# A Nanobody against the Protein ApaG: Side Chains at the Interface

The target is the protein ApaG from Burkholderiales, possibly one domain of a longer chain. The binder is a nanobody, a single antibody domain of 124 residues.

Target sequence: MQSPAFDIHVQTAYLADQSAPEREIFAFSYTITIVNCGDAPAQLIARHWKIEDERGPQDEVRGLGVVGQQPLLRPGERFEYSSGCRLRSDTGSMEGSYRFVTEAGEAFDVPVPRFVMHAAQSGGHRVLH

Starting binder sequence: QVQLQESGGGLVQPGGSLRLSCAASGRTFRNYEMGWFRQAPGKGREFVASISARGLAWDYTDSVKGRFTISRDNAKNTMYLQMNNLKPEDTATYYCARMEFRRRKGLITPYIHWGQGTQVTVSS

Folding the sequences together gives this model.
Amino acid sequence: MQSPAFDIHVQTAYLADQSAPEREIFAFSYTITIVNCGDAPAQLIARHWKIEDERGPQDEVRGLGVVGQQPLLRPGERFEYSSGCRLRSDTGSMEGSYRFVTEAGEAFDVPVPRFVMHAAQSGGHRVLH
Amino acid sequence: QVQLQESGGGLVQPGGSLRLSCAASGRTFRNYEMGWFRQAPGKGREFVASISARGLAWDYTDSVKGRFTISRDNAKNTMYLQMNNLKPEDTATYYCARMEFRRRKGLITPYIHWGQGTQVTVSS
Repeated sequence: MQSPAFDIHVQTAYLADQSAPEREIFAFSYTITIVNCGDAPAQLIARHWKIEDERGPQDEVRGLGVVGQQPLLRPGERFEYSSGCRLRSDTGSMEGSYRFVTEAGEAFDVPVPRFVMHAAQSGGHRVLH
Repeated sequence: QVQLQESGGGLVQPGGSLRLSCAASGRTFRNYEMGWFRQAPGKGREFVASISARGLAWDYTDSVKGRFTISRDNAKNTMYLQMNNLKPEDTATYYCARMEFRRRKGLITPYIHWGQGTQVTVSS
């Protein structure tokens, strides 16, 4: 069992230039860093996201890889990527998991604990108007 | 069996814009993540963008961020790619893709349905 051997770090940002609050469009980016802290290589093959805002569940994503890639992460290696989502409220959250496969073909999931996205909490990016 | 048909390709000058459409057959379009891939002559097919089934989450390859916008209209079974500020390196055949997973004997494997492709040429 190797699921505890991965570290997941998440940073979020509000994308003011892709948002239109008067039309209930609030766009966010999330930047995820995935680090193999274990002793064996594993390949990321899929992602699962549950996306919610104050109105409740808004989307569920089951996708192939991340940003079109299925990175193979050897011990100590990391992969970082940014993606985006749209909510109808200025606050929401995401949680989910990544599916990995070992060299032996054994699949396991690495959980991503719920993280919050809020328009007033952008990580140093601009807030327009 | 799903069928995907792209349209909207063409010849455009650098800096120009095009909007690609992908029409999908069947009643389950809204259940699937959709994407755009492209293939330049002599190169492999590369990821461009994807969008979640409900249209609320997206991904882009780095070279198109800020220039391309993926969207979908589930009532019309259609996905779009708005391409702005086009560059010669964007020249390729663009493919619509429906991304899904199949379960077989307890295993979940990725599966991609491809469209026919539409040519985009960016040339001065």

Residues are numbered sequentially along each chain as shown, not by an antibody scheme.

The site lies mostly on the target's strands. It has a nonpolar side (A46, V61, G63, L64, with W49 and I51 nearby), a charged side (R47, D59, R62, R86, R99), and a strand edge around S83 and G84 that offers backbone hydrogen bonds.

In the starting model, three binder regions meet this surface. In CDR1, E33 forms a salt bridge with target R47 and hydrogen-bonds to the backbone of target L64. In CDR2, S52, R54 and L56 gather around target D59, W58 lies over target A27, G84, C85 and R86, and the binder's own D59 forms a second salt bridge with target R47. In CDR3, F101 and P110 rest against the nonpolar side. Framework residues F47 and K65 add contacts at the edges.

Structures and outcomes alike are computed: a structure prediction model's score for the interface, not a laboratory assay, decides how each variant is judged. Each step changes the running best, and a variant is carried forward only if it is predicted to bind better.

## 1. E33F/G55N/L56I

The first step makes three substitutions. E33 holds the salt bridge to target R47 and the hydrogen bond to the backbone of target L64. G55 only grazes target D59 and R86. L56 packs on target Q58 and D59, and its backbone hydrogen-bonds to target D59 and to the backbone of R86.

With E33F/G55N/L56I, predicted binding comes out far weaker than for the running best. The model no longer settles on a trustworthy placement of the binder, so there are no new contacts to read. F33 puts a bulky, uncharged ring where an acid faced target R47, which may contribute, but the three changes cannot be separated. The starting design stays.

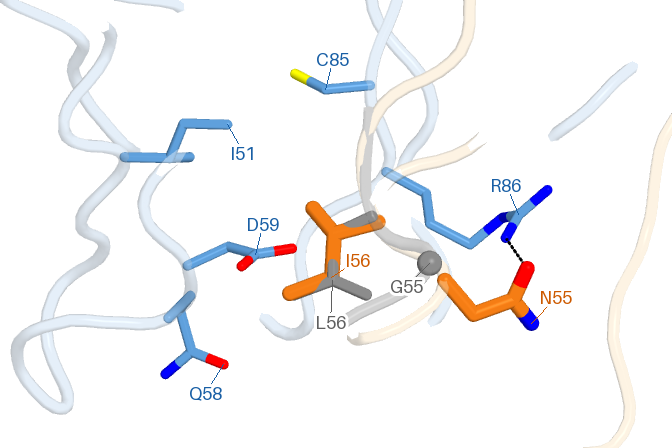
Close-up of L56I and G55N near target residues Q58, D59 and R86, with the old side chains in gray, the new ones in orange and the target's residues in blue. Here and below, any dashes link polar atoms that lie close in one sampled model; the text counts only contacts that most of the models share.

## 2. A57M

A57 sits in CDR2 above the nonpolar side of the site. Its short side chain makes only slight contact with target I51, D59, V61, G84 and C85.

It seems that A57M, when placed in the running best, is favorable to predicted binding. M57 now packs on target W49, I51, D59, E60 and V61. E33 also comes to rest on target V61, though it gives up its hydrogen bond to the backbone of L64. The likely reason is size: a longer nonpolar side chain covers surface that alanine left open. A57M is carried forward.

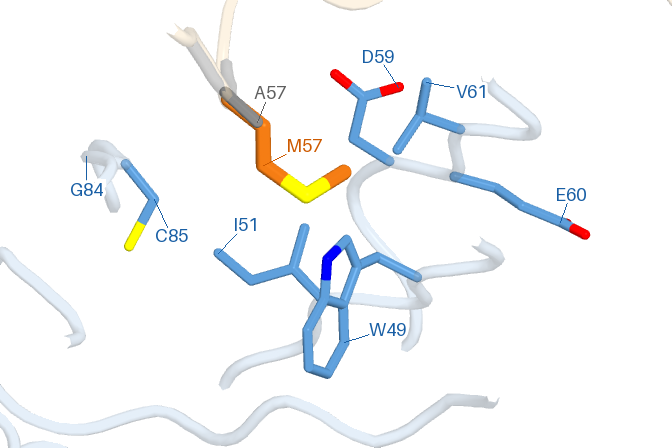
Close-up of A57M with target residues W49, I51, D59, E60 and V61.

## 3. E33N/S52D/F101L

This step touches all three CDRs. E33 pairs with target R47 and packs on V61, S52 hydrogen-bonds to target D59, and F101 packs on target A46, R62, G63 and L64.

The predicted outcome of E33N/S52D/F101L for engagement of the target is a loss. N33 hydrogen-bonds to the backbone of target R62 but has no charge to offer R47. D52 packs on target V61 and sets a negative charge close to target D59. L101 keeps only L64. Nearby, R54 gains a salt bridge with target D59, L56 loses its backbone hydrogen bond to that residue, and M57 shifts from D59 and E60 toward Y30 and M94. Repulsion between D52 and target D59 is a plausible cost, though the three changes came together. The running best is unchanged.

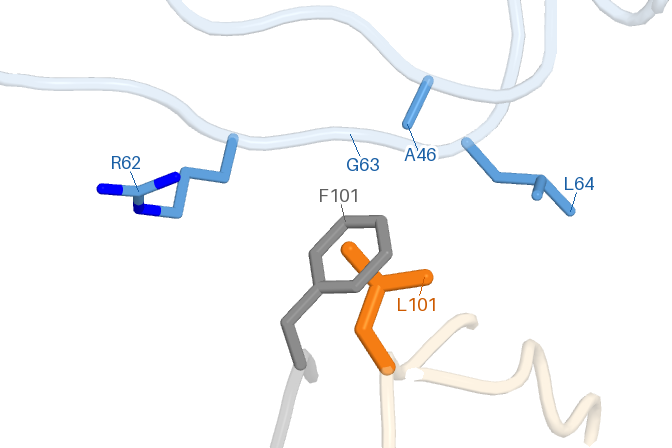
Close-up of F101L with target residues A46, R62, G63 and L64.

## 4. L56I

L56 is now changed alone. It packs on target Q58 and D59, with backbone hydrogen bonds to D59 and to the backbone of R86.

The L56I variant of this binder is predicted to be a weaker binder than the running best. I56 keeps the packing and the bond to the backbone of R86, and it adds contact with target I51, but its backbone no longer hydrogen-bonds to target D59. That missing bond may outweigh the added nonpolar contact. The substitution is not kept.

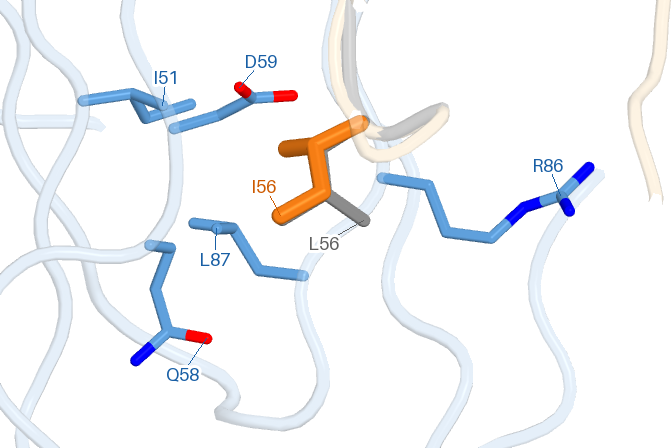
Close-up of L56I with target residues I51, Q58, D59 and R86.

## 5. L56I/F101V

The same change at position 56 returns with a second one in CDR3. F101 packs on target A46, R62, G63 and L64, and L56 has the contacts just described.

L56I/F101V, applied to this binder, is predicted to yield a tighter binder of the target. I56 makes the same contacts as it did alone, again without the backbone bond to target D59. V101 touches only G63 and L64. Elsewhere, I108 now packs on target R99, R103 comes near that same positive charge, and E33 leaves V61. Because L56I alone was predicted to be unfavorable, the gain depends on having V101 present, but the contacts do not show why a smaller side chain with fewer contacts should help. Both substitutions are carried forward.

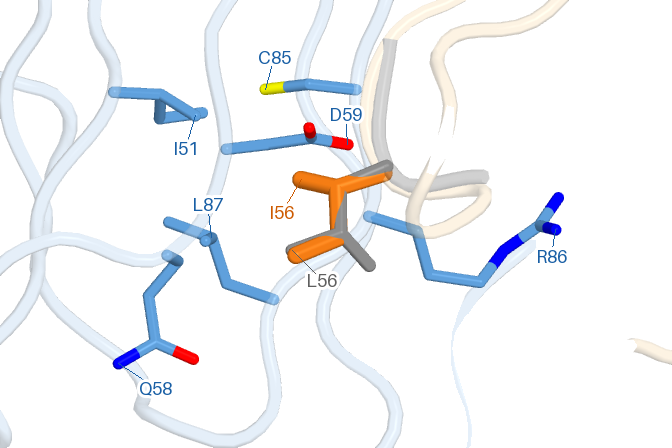
Close-up of L56I with target residues I51, Q58, D59, C85 and R86.

## 6. W58V

W58 is the large aromatic residue of CDR2. It packs on target G84, C85 and R86, while its backbone pairs with the backbone of G84.

With W58V, predicted binding comes out far weaker than for the running best. V58 keeps the backbone pairing with G84 and adds a backbone hydrogen bond to target S83, yet it packs on G84 alone. R54 loses its backbone hydrogen bond to target D59, and M57 again moves from D59 and E60 to Y30 and M94. The likeliest cause is lost aromatic surface, since valine is too small to cover C85 and R86 as well. W58 stays.

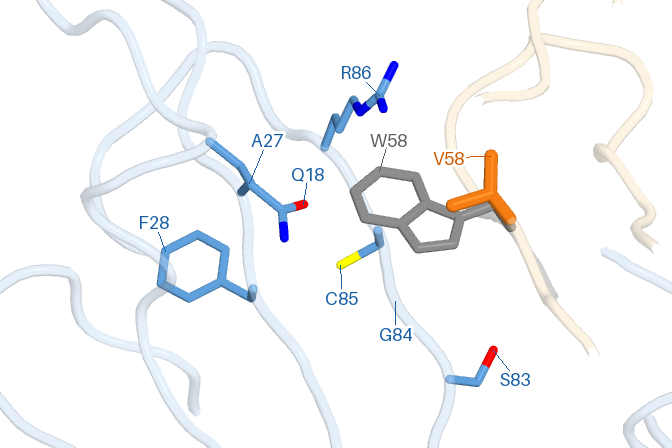
Close-up of W58V with target residues S83, G84, C85 and R86.

## 7. R54T/I108L/P110F

One substitution falls in CDR2 and two in CDR3. R54 packs on target D59 and hydrogen-bonds to it through its backbone. I108 packs on target I45 and R99. P110 touches only L64.

It seems that R54T/I108L/P110F, when placed in the running best, is favorable to predicted binding. T54 still packs on target D59 and hydrogen-bonds to it. L108 retreats to slight contact with R99. F110 reaches target A46 and G63 as well as L64. M57 settles against Y30 and M94, leaving D59 and E60, and V101 lets go of G63. The wider nonpolar contact of F110 is a reasonable source of the gain, but no single change can be credited. All three are carried forward.

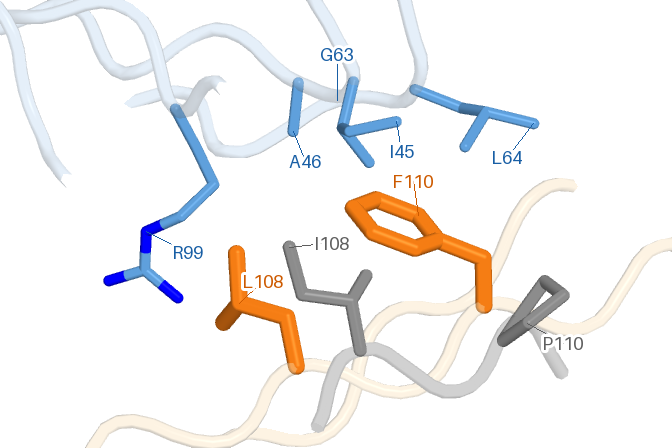
Close-up of P110F and I108L with target residues I45, A46, G63, L64 and R99.

## 8. L107I

L107 lies in CDR3 and has no lasting contact with the target.

The predicted outcome of L107I for engagement of the target is no change. I107 also stays clear of the target. Swapping one nonpolar side chain for another of equal size, away from the interface, would be expected to matter little. L107 is retained.

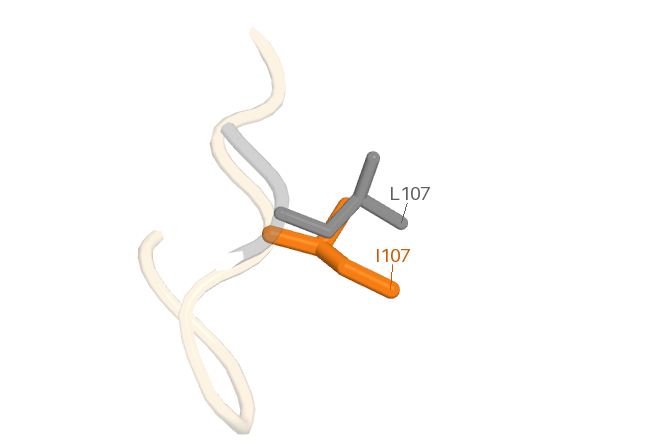
Close-up of L107I, with no target residue near enough to be drawn.

## 9. R30K/L107I/F110E

Neither R30, in CDR1, nor L107 holds a steady contact with the target. F110 packs on target A46, G63 and L64.

The R30K/L107I/F110E variant of this binder is predicted to be a weaker binder than the running best. K30 and I107 remain out of contact. E110 keeps L64 but loses A46 and G63, while V101 picks up G63 and L108 picks up L64. L107I made no difference alone, so suspicion falls on the other two, and more on F110E, which puts a charge where a ring met nonpolar surface. The running best is unchanged.

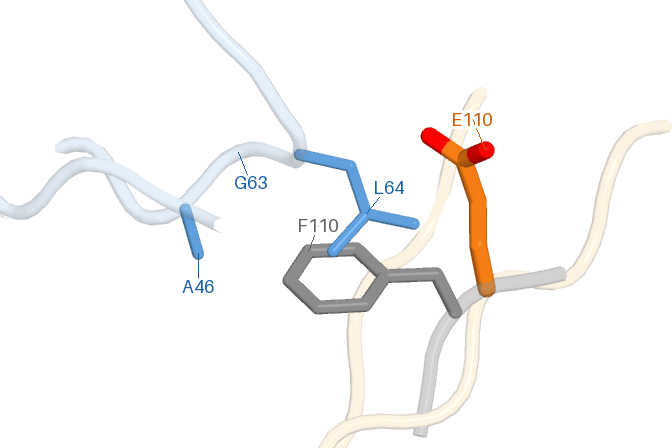
Close-up of F110E with target residues A46, G63 and L64.

## 10. V101T/R103L/F110E

F110E appears again, now with two other CDR3 changes. V101 packs on target R62. R103 also packs there, although both residues are positively charged. F110 has the contacts given above.

V101T/R103L/F110E, applied to this binder, is predicted to yield a binder of the target equivalent to the running best. T101 touches R62 and G63, L103 still packs on R62, E110 keeps only L64, and L108 gains L64. Removing the like charge beside R62 may help to offset what F110E costs, though the set does not isolate this. Nothing is carried forward.

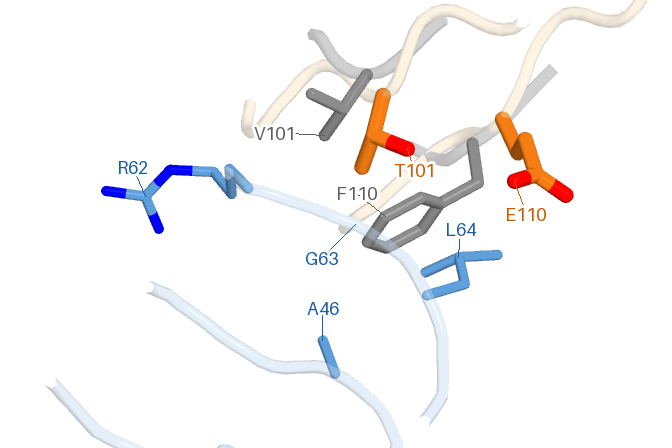
Close-up of F110E and V101T with target residues A46, R62, G63 and L64.

## 11. S52H/M57H/R103Q

S52 hydrogen-bonds to target D59. M57 packs on target Y30, W49 and M94. R103 packs on R62 despite the matching charge.

With S52H/M57H/R103Q, predicted binding comes out far weaker than for the running best. H52 keeps its hydrogen bond to target D59 and adds V61. H57 hydrogen-bonds to Y30 and packs on Y30, I51 and V61, but W49 and M94 are lost. Q103 only brushes R62, and I56 loses I51. A polar ring in place of M57's flexible nonpolar chain may suit this pocket poorly, although the three changes are not separated. The running best stands.

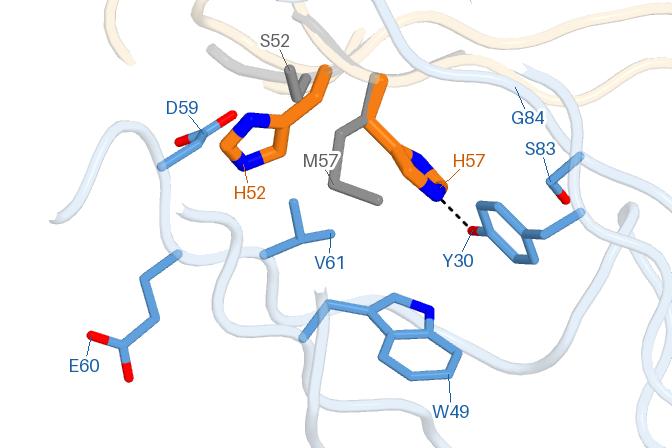
Close-up of M57H and S52H with target residues Y30, W49, D59 and V61.

## 12. F110Y

F110, packed on target A46, G63 and L64, is changed alone.

It seems that F110Y, when placed in the running best, is inconsequential for predicted binding. Y110 packs on the same three residues. The aromatic ring is preserved, which probably explains why the added hydroxyl matters so little. F110 is retained.

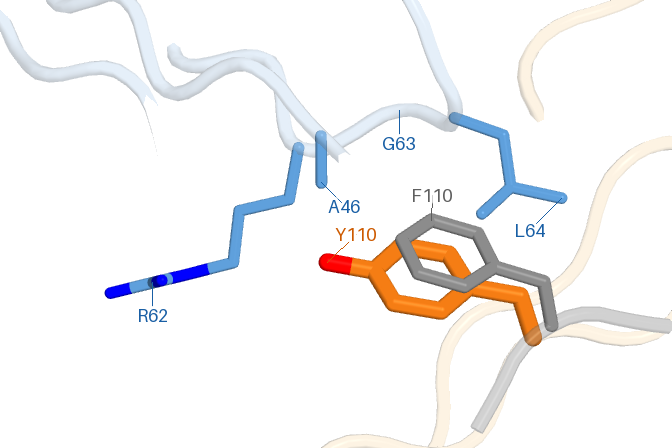
Close-up of F110Y with target residues A46, G63 and L64.

## 13. M57S/F110I

Two nonpolar contacts change together: M57, on target Y30, W49 and M94, and F110, on A46, G63 and L64.

The predicted outcome of M57S/F110I for engagement of the target is a large loss. S57 packs only on C85, I110 keeps only L64, and I56 loses I51. Both new side chains are smaller than the old, so lost nonpolar coverage is the natural reading, but this pair cannot say which matters more. Neither is kept.

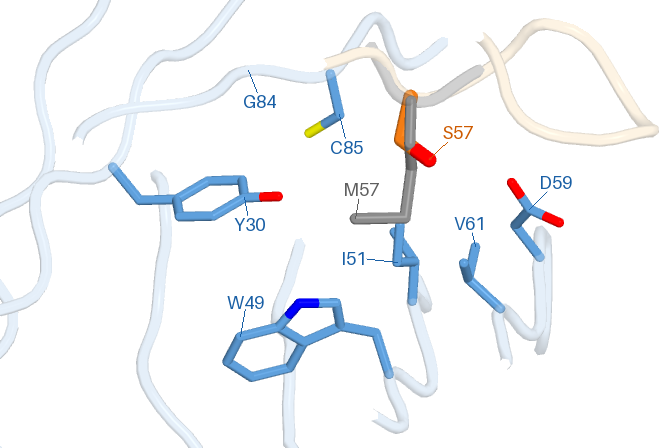
Close-up of M57S with target residues Y30, W49, I51 and C85.

## 14. F110L

F110 is again changed alone, from the same contacts with target A46, G63 and L64.

The F110L variant of this binder is predicted to be a far weaker binder than the running best. L110 holds L64 but not A46 or G63, though V101 recovers G63. Leucine is nonpolar but lacks the ring, which suggests that hydrophobicity alone is not enough here. F110 stays.

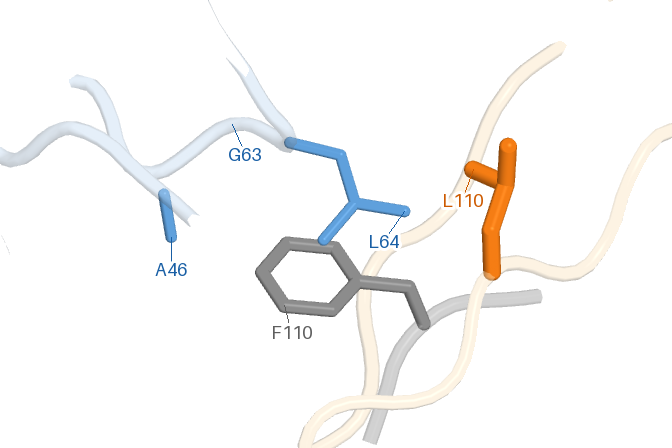
Close-up of F110L with target residues A46, G63 and L64.

## 15. F110V

The same residue, with the same three contacts, is now replaced by a smaller branched side chain.

F110V, applied to this binder, is predicted to yield a far looser binder of the target. V110 also keeps only L64. The loss of the ring's reach is again the likely reason. It is not the whole account, because E110 made the same single contact in two earlier combinations without so large a loss. The running best is unchanged.

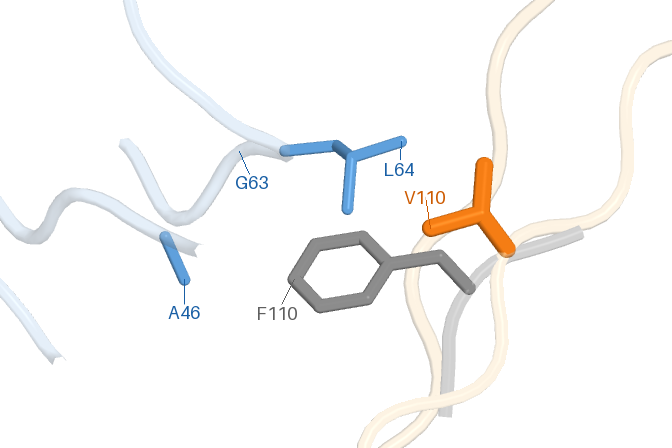
Close-up of F110V with target residues A46, G63 and L64.

## 16. E33A/I56F

E33 forms its salt bridge with target R47. I56 packs on target I51, Q58 and D59, with its backbone bonded to the backbone of R86.

With E33A/I56F, predicted binding comes out about equal to the running best. A33 has no steady contact with the target. F56 gives up I51 but packs on R86 along with Q58 and D59, and it keeps the backbone bond. The larger ring may make up for the lost charge pair, though the two effects are not separated. Neither substitution is carried forward.

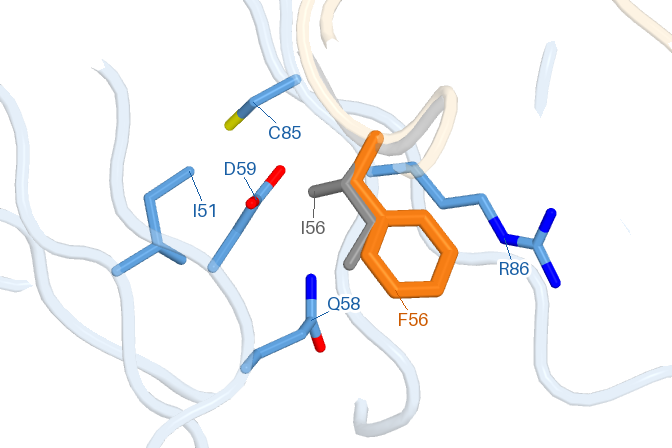
Close-up of I56F with target residues I51, Q58, D59 and R86.

## The final design

The overall best is the variant from step 7. It differs from the start by R54T, L56I, A57M, F101V, I108L and P110F, and it is predicted to bind far better than the starting design.

Final binder sequence: QVQLQESGGGLVQPGGSLRLSCAASGRTFRNYEMGWFRQAPGKGREFVASISATGIMWDYTDSVKGRFTISRDNAKNTMYLQMNNLKPEDTATYYCARMEVRRRKGLLTFYIHWGQGTQVTVSS

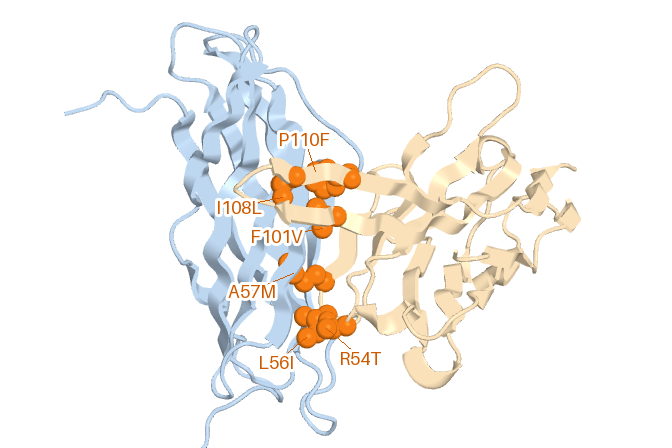
The whole final complex, with the target in pale blue, the binder in pale orange and the side chains that differ from the start shown as orange spheres.

## What this target wants from a binder

The predictions favor a broad aromatic residue at binder position 58, where tryptophan covers target G84, C85 and R86; valine kept the backbone pairing and still lost heavily.

Position 57 favors a long, flexible, nonpolar side chain. Methionine improved on alanine by itself, while histidine and serine each appeared in combinations that fared far worse.

Position 110 favors an aromatic ring against target A46, G63 and L64. Phenylalanine and tyrosine are predicted to be equivalent, and leucine and valine are much worse. Glutamate was tried only in combinations, one worse and one about equal, so its own cost remains uncertain.

Around target D59, a small side chain that can hydrogen-bond, such as S52 or T54, is compatible with the best prediction. An added acid at 52 is best avoided, though the evidence comes from a combined change. Position 56 depends on its surroundings: isoleucine was unfavorable alone but part of a gain alongside V101.

Facing target R47, acids are a sensible choice, and the binder's D59 keeps its salt bridge there in the final model. E33 looks less essential, since alanine was tolerated together with F56. Near target R62, the positive charge of R103 is a questionable fit, but no variant tests it alone. Position 107, out of contact, offers little to gain from a like-for-like swap.